Changing a nanobody against an archaeal KH domain protein

The target was a KH domain-containing protein from the DPANN group: MKKVYDVKLMQWITLFENLSGVKVKDAFLRNGSINFIVNKGDLWRAVGKGGKTVKKIEGLIKKKIKIFEFDEDVCKFVANFIYPIKAEKIELEEGIINIYAQGAQTKGLLIGRESKNLKELKEILLRYFDIEGIKIV

The starting nanobody was: EVQLVESGGGLVQPGGSLRLSCAASGFTVSDYFMSWVRQAPGKGLEWVSYILGDGDITNYADSVKGRFTISRDNSKNTLYLQMNSLRAEDTASYYCARLGYNKGGYDVWGQGTLVTVSS

Modelled complex:
């Protein structure tokens, strides 16, 4: 088992599944927000029209949530994770994920303060994928 | 001012083809995760396909994979769904929708266009 959830996170997962009607593939806390990974094709149902389900859950747990889809293709997974940040291209070369970004502002957003965002992305990817590293190009 | 308008639906025989269009105004389609979702008569919504970025990332529901192709034309700010080898099971109202930044949820929807596949 690659994941251990404390009691509180399990309760939030249960609430999310009950209210959204979708199964949670994984969840983690990040910057005070709860991130839920759902299966491919489930995002639209999980978030609902106008985000009503998201708003209801956030009101009940008093935390922000983010939902994105798992994908077996690591490059598609990265694209889902970083949305709404838009990469020019995402490629896997020799175990390294290369994220091509337009301009210094986008690169800064992807890397984050003290490489925080990049480190967190790598940590999540290593749960599912056998990668060597990530570069912002 | 933000709007999506679907067109191209109609009556078609099994095995036929249709191309649906979704004209966007008030935003640039290539900046957003864009989806087609359908609703068959008497059933719930079913996700069909999405496109993200400049068209590099696409995905399809298993029920339409190999038969449907999502695309866009950035010069016309328009999303397309090419539907080939249509079956009776594809009969539905088809909606295009935009995934909103920051809040989650599909925040802009079209009114839908009806596709009927019948002998």
């Amino acid at each position: 088992m690659k994941k251990v959830y404390d009691v509180k996170l399990m309760q939030w997962i249960t609430l999310f599944e009950n209210l959204s009607g979708v199964k949670v593939k994984d969840a983690f806390l990040r910057n005070g927000s709860i991130n839920f990974i759902v299966n491919k094709g489930d995002l639209w149902r999980a978030v609902g029209k106008g985000g009503k389900t998201v708003k209801k859950i956030e009101g009940l747990i008093k935390k922000k949530i983010k939902i994105f889809e798992f994908d077996e293709d690591v490059c598609k997974f990265v694209a889902n994770f970083i949305y709404p940040i838009k990469a020019e291209k995402i490629e896997l070369e020799e175990g390294i994920i290369n994220i091509y970004a337009q301009g210094a502002q986008t690169k800064g957003l992807l890397i984050g303060r003290e490489s925080k965002n990049l480190k967190e992305l790598k940590e999540i990817l290593l749960r599912y994928f056998d990668i060597e590293g990530i570069k912002i190009v | 001012e933000v709007q999506l308008v679907e067109s191209g639906g109609g009556l078609v025989q099994p095995g036929g083809s249709l191309r649906l269009s979704c004209a966007a105004s008030g935003f640039t389609v290539s900046d957003y995760f864009m989806s087609w979702v359908r609703q068959a008569p008497g059933k719930g919504l079913e996700w069909v396909s999405y496109i993200l970025g400049d068209g590099d990332i696409t995905n399809y529901a298993d029920s339409v994979k190999g038969r449907f192709t999502i695309s866009r034309d950035n010069s016309k700010n328009t999303l397309y769904l090419q539907m080939n080898s249509l079956r009776a099971e594809d009969t539905a109202s088809y909606y295009c929708a935009r995934l909103g930044y920051n809040k989650g949820g599909y925040d802009v929807w079209g009114q839908g266009t009806l596709v009927t596949v019948s002998s």

The site ran from the target's K40, L43, W44 and V47, through a glycine-rich loop, to a helix bearing K76, A79 and N80 and a loop bearing Y83 and K86. Residues are numbered sequentially along each chain, not by an antibody scheme. Every structure and outcome here was predicted by a model, and none was measured. Each mutant was made from, and compared with, the best design so far, called the baseline.

The first mutant combined S30R in CDR1, N59F in CDR2 and Y106S in CDR3, and it came out behind in the prediction, without a reliable pose. The binder's S30 had only grazed the target, but N59 had hydrogen-bonded to the target's D71 and K76, which a phenylalanine side chain cannot do. Y106 had lain against the target's W44 and V47, a surface serine is too small to cover. Any of the changes could have been responsible.

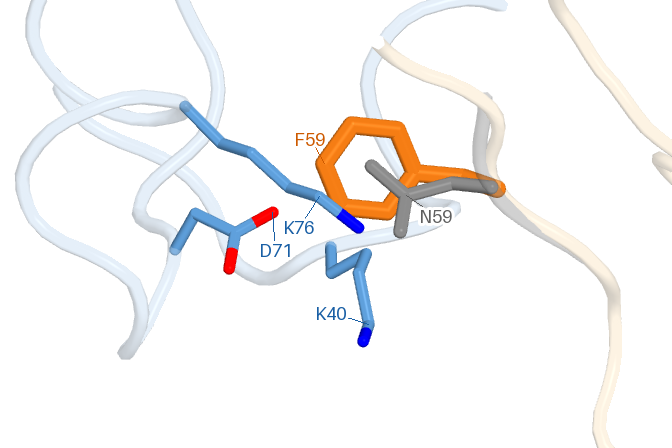
N59F is laid onto the earlier pose near K40, D71 and K76, with the old side chain gray, the new one orange and target residues blue. The close-ups each come from a single predicted structure, whose polar contacts are dashed; the description keeps to bonds found in a majority of the models.

D56S and N59Q in CDR2, with G105R in CDR3, were computed to be unfavorable, and the model could not place the binder with confidence. Of the original residues, only N59 had made substantial contact with the target.

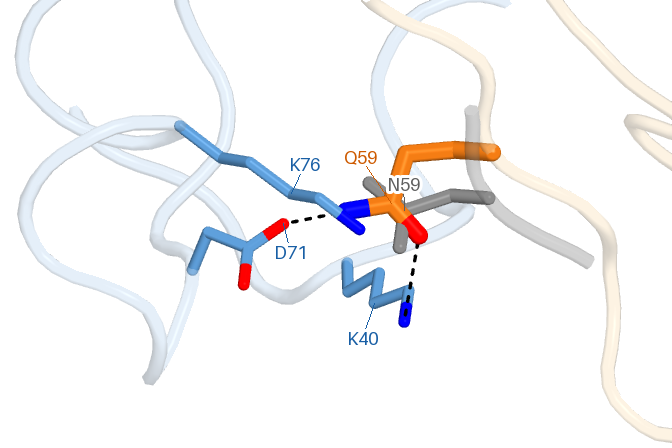
N59Q is shown with the target's K40, D71 and K76.

N59Q alone was a predicted loss, again with an uncertain pose. Glutamine keeps the amide but adds a carbon, so the bonds to the target's D71 and K76 probably depended on asparagine's exact reach.

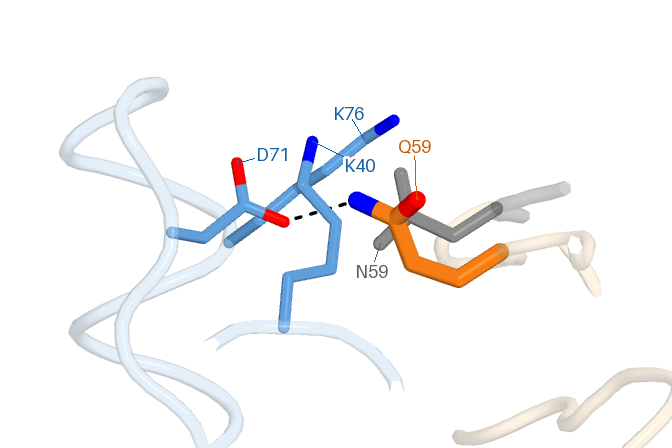
The single change N59Q appears beside the target's K40, D71 and K76.

G100D, in CDR3, made the nanobody less likely to bind, by the model, and left no dependable pose. The glycine had only brushed the target's Y83, so contacts explained little. The loop may have needed glycine's flexibility.

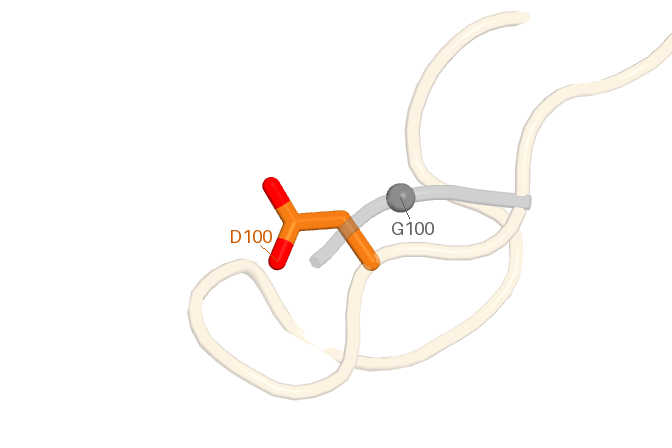
G100D is shown with no target residue close enough to draw.

G53A and G55R in CDR2, together with G105P in CDR3, gave a large predicted gain and became the baseline. The new A53 packed against the target's K86, which glycine had hardly touched, while R55 and P105 made no steady contact. The pose shifted. The binder's F33 and S35 took up the target's W44, S35 with a hydrogen bond, as L45 and Y106 left it, and the binder's D54 lost its salt bridge to K86. Replacing glycines may have stiffened the loops, but no one change could be credited.

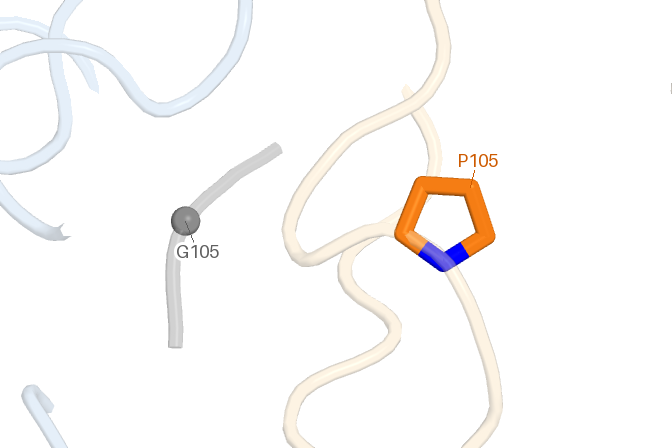
G105P is shown with the old binder laid onto the new pose and no target residue close enough to draw.

L52N, in CDR2, came out ahead in the prediction and was carried forward. Leucine had rested on the target's A79 and Y83. Asparagine stayed against A79 and added hydrogen bonds to its backbone and to the target's N80, so this spot seemed to suit a small polar group. The binder's Y50 gave up its own bond to N80 and F33 left W44, while the backbone of Y60 gained a bond to the target's K40.

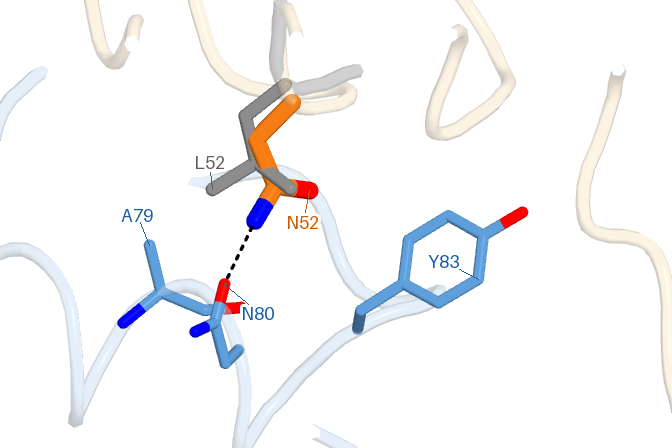
L52N is shown among the target's A79, N80 and Y83.

D107S, in CDR3, was computed to be strongly unfavorable, with no convincing pose. The aspartate had packed on the target's V47 and G50 and hydrogen-bonded to the backbone of G50 and G51. A carboxylate suits the exposed backbone amides of a glycine-rich loop, and a short, neutral serine probably could not replace it.

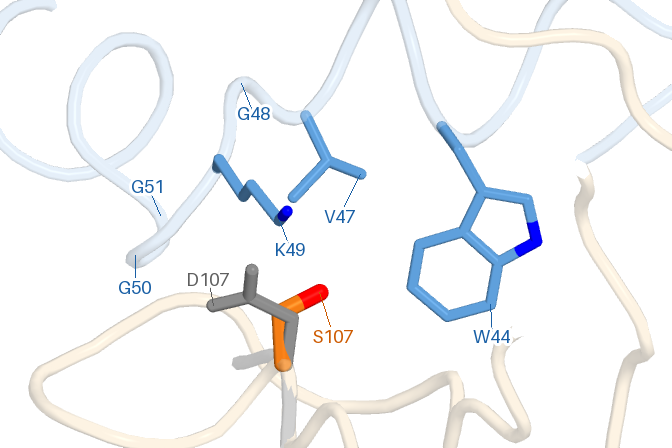
D107S is laid onto the earlier pose beside the target's W44, V47 and loop G48 to G51.

With L99N, also in CDR3, the design fell far behind in the prediction and lost its well-defined pose. Leucine had packed against the target's W44 and Y83, with a backbone hydrogen bond to Y83. A polar amide was presumably a poor partner for those aromatic rings.

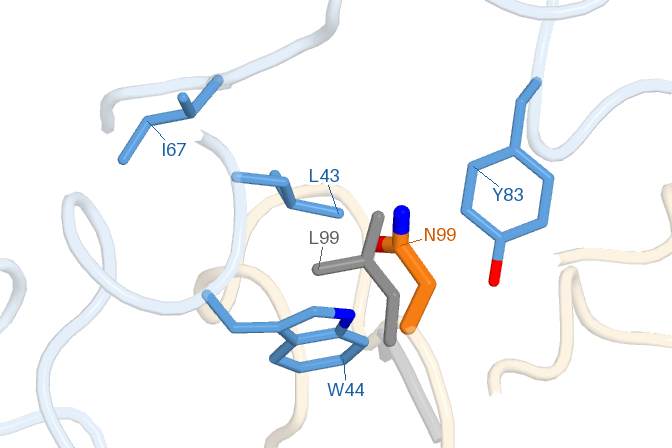
L99N is laid onto the earlier pose among the target's L43, W44, I67 and Y83.

N52L, A53G and R55G returned CDR2 to its starting sequence, at a large predicted loss. Position 52 lost its hydrogen bonds to the target's A79 and N80, and position 53 no longer packed on the target's Y83, where it had come to sit. Position 55 made little contact either way. The binder's Y50 regained N80, but I57 left the target's K76. P105 was still present, so it could not sustain the baseline's standing alone.

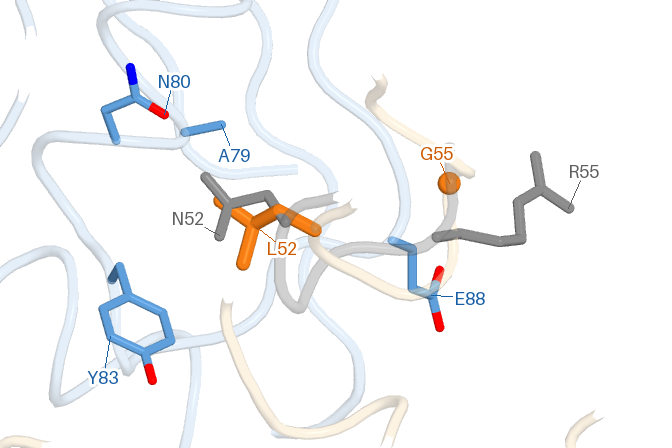
N52L and R55G are shown with the target's A79, N80, Y83 and E88.

Y106R, in CDR3, left the nanobody much less likely to bind, by the model, and its placement was uncertain. In the baseline, the tyrosine packed on the target's V47 and V54 and hydrogen-bonded to the backbone of I65 and I67. A flexible, charged arginine probably matched that greasy patch poorly.

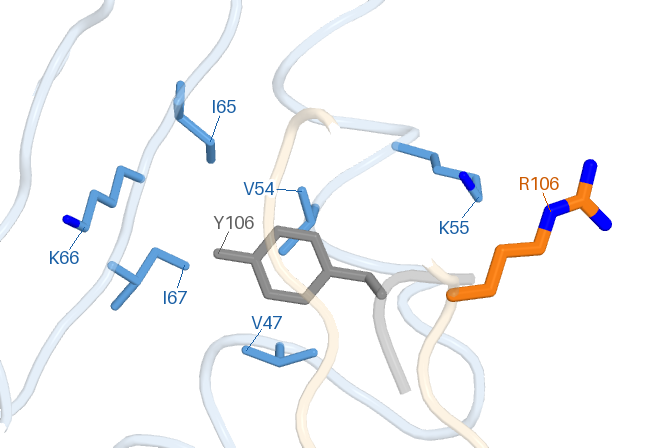
Y106R is shown near the target's V47, V54, I65 and I67.

D54S, in CDR2, was computed to be favorable and joined the baseline. Without its original salt bridge, the aspartate had only skimmed the target's A79, A87 and I90. Serine packed against A87 and hydrogen-bonded to its backbone. A small hydroxyl likely fitted these nonpolar surroundings better than an unpaired charge.

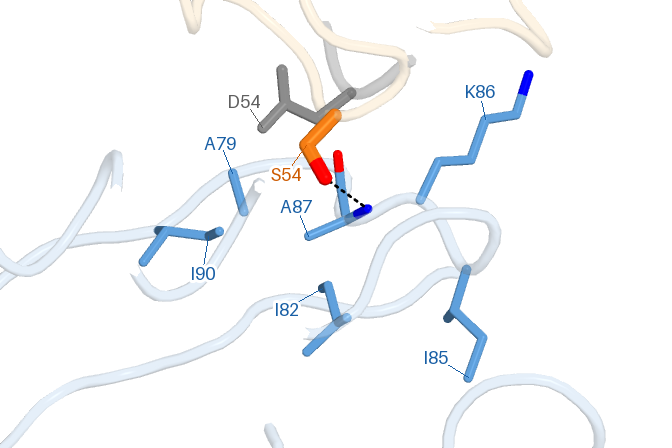
D54S is shown near the target's A79, K86, A87 and I90.

L99I brought a large predicted loss and no trustworthy pose. Leucine had been nestled among the target's L43, W44 and Y83. Isoleucine is just as hydrophobic but branches nearer the backbone, so, taken with L99N, the result suggested that shape mattered here as well as greasiness.

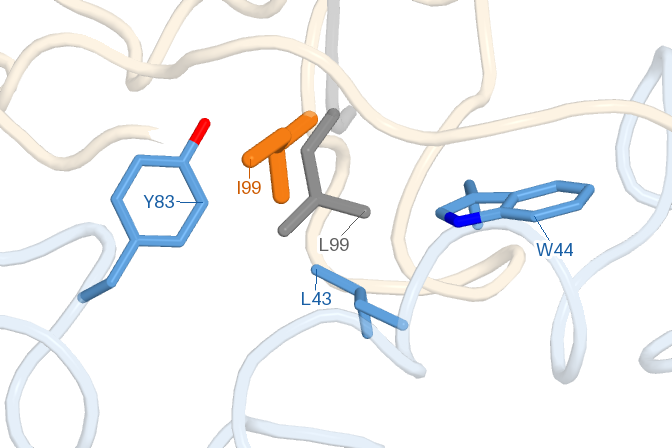
L99I is shown against the target's L43, W44 and Y83.

Y106V came out far behind in the prediction. Valine made no steady contact, losing tyrosine's packing on the target's V47 and V54 and its bond to the backbone of I67. New packing of the binder's W47 on the target's W44 did not compensate. As neither arginine nor valine served, the position appeared to need a long ring with a polar tip.

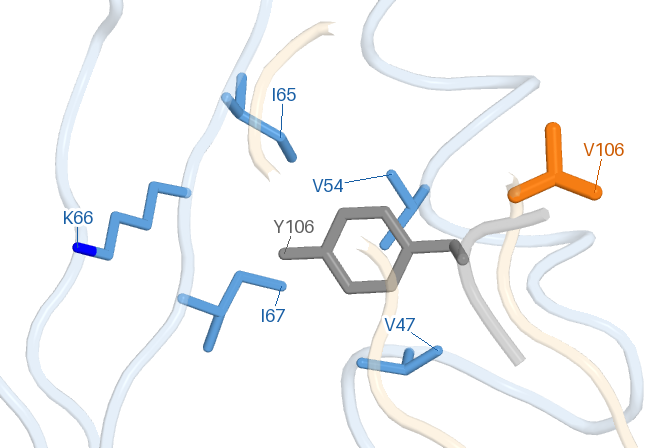
Y106V is shown with the target's V47, V54 and I65 to I67.

Y32I, in CDR1, was computed to be highly unfavorable. Both side chains made only glancing contact with the target's Y83, so the interface did not explain the result.

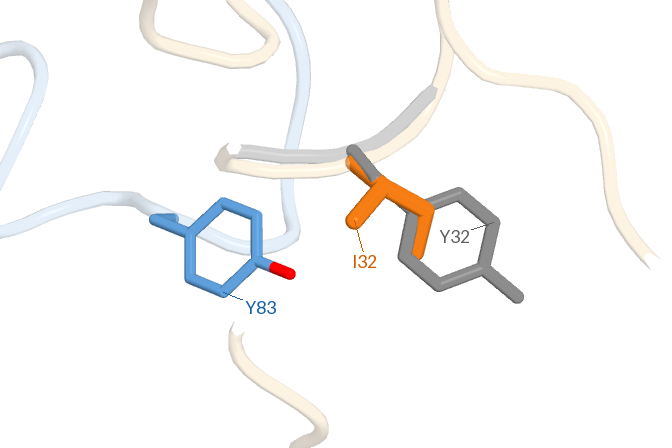
Y32I is shown beside the target's Y83.

S35Y in CDR1, Y50V in CDR2 and R98S in CDR3 together made binding far less likely, by the model, which found no secure pose. S35 had packed on and hydrogen-bonded to the target's W44, where a bulky tyrosine may not have fitted. The binder's Y50 and R98 had made only light contact, but their share in the loss could not be separated.

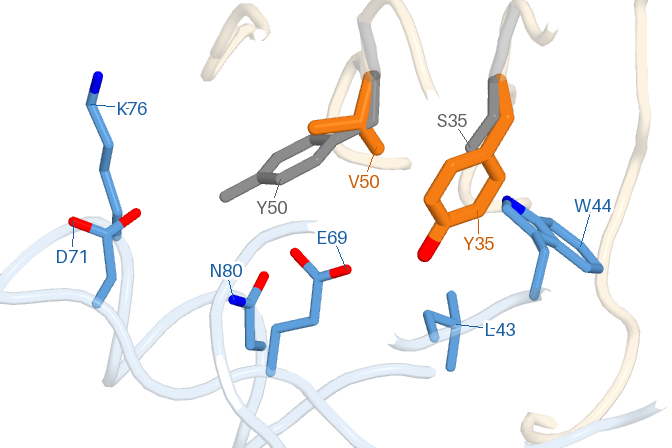
S35Y and Y50V are laid onto the earlier pose near the target's W44, E69, D71, K76 and N80.

T58S, in CDR2, was a large predicted loss, with the pose left in doubt. Threonine had bonded to the target's K76 through its backbone, which serine shares, so contacts gave no clear reason. Its branched side chain may have helped hold the strand in shape.

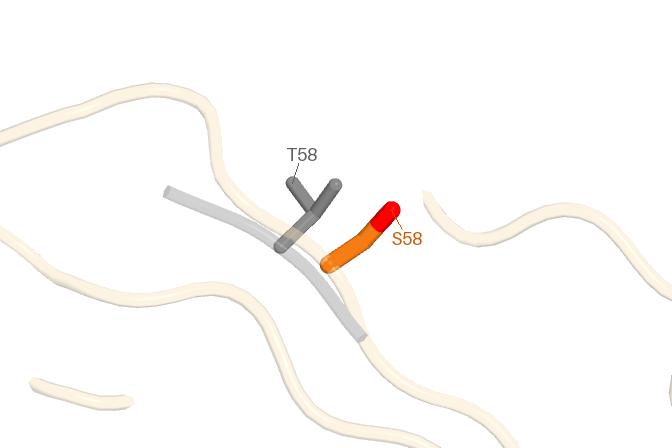
T58S is shown with no target residue near enough to draw.

The best design was therefore the baseline carrying L52N, G53A, D54S, G55R and G105P. It came out far ahead of the start in the prediction, with a confidently modelled interface.

Its sequence was: EVQLVESGGGLVQPGGSLRLSCAASGFTVSDYFMSWVRQAPGKGLEWVSYINASRDITNYADSVKGRFTISRDNSKNTLYLQMNSLRAEDTASYYCARLGYNKGPYDVWGQGTLVTVSS

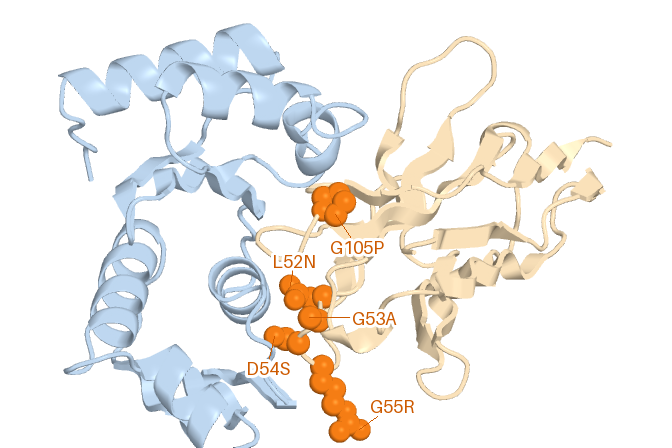
The final complex is shown with the target pale blue, the binder pale orange and the side chains that differ from the start as orange spheres.

Against this target, the predictions favored leucine at binder position 99, fitted among the target's L43, W44 and Y83, with the small S35 also against W44. They favored tyrosine at 106 to span the target's V47 and V54 and reach the backbone of I67, and aspartate at 107 for the backbone of G50 and G51. In CDR2 they favored short polar side chains: N52 for the target's N80, S54 for A87, and N59 for K40 and D71. The binder's A53, R55 and P105 were favored as a group.

The predictions argued against an acid at binder position 54, a polar or differently branched residue at 99, and losing the ring at 106 or the carboxylate at 107. They also disfavored seemingly mild changes such as N59Q and T58S, and replacing the binder's Y32 or G100, even though those residues scarcely met the target.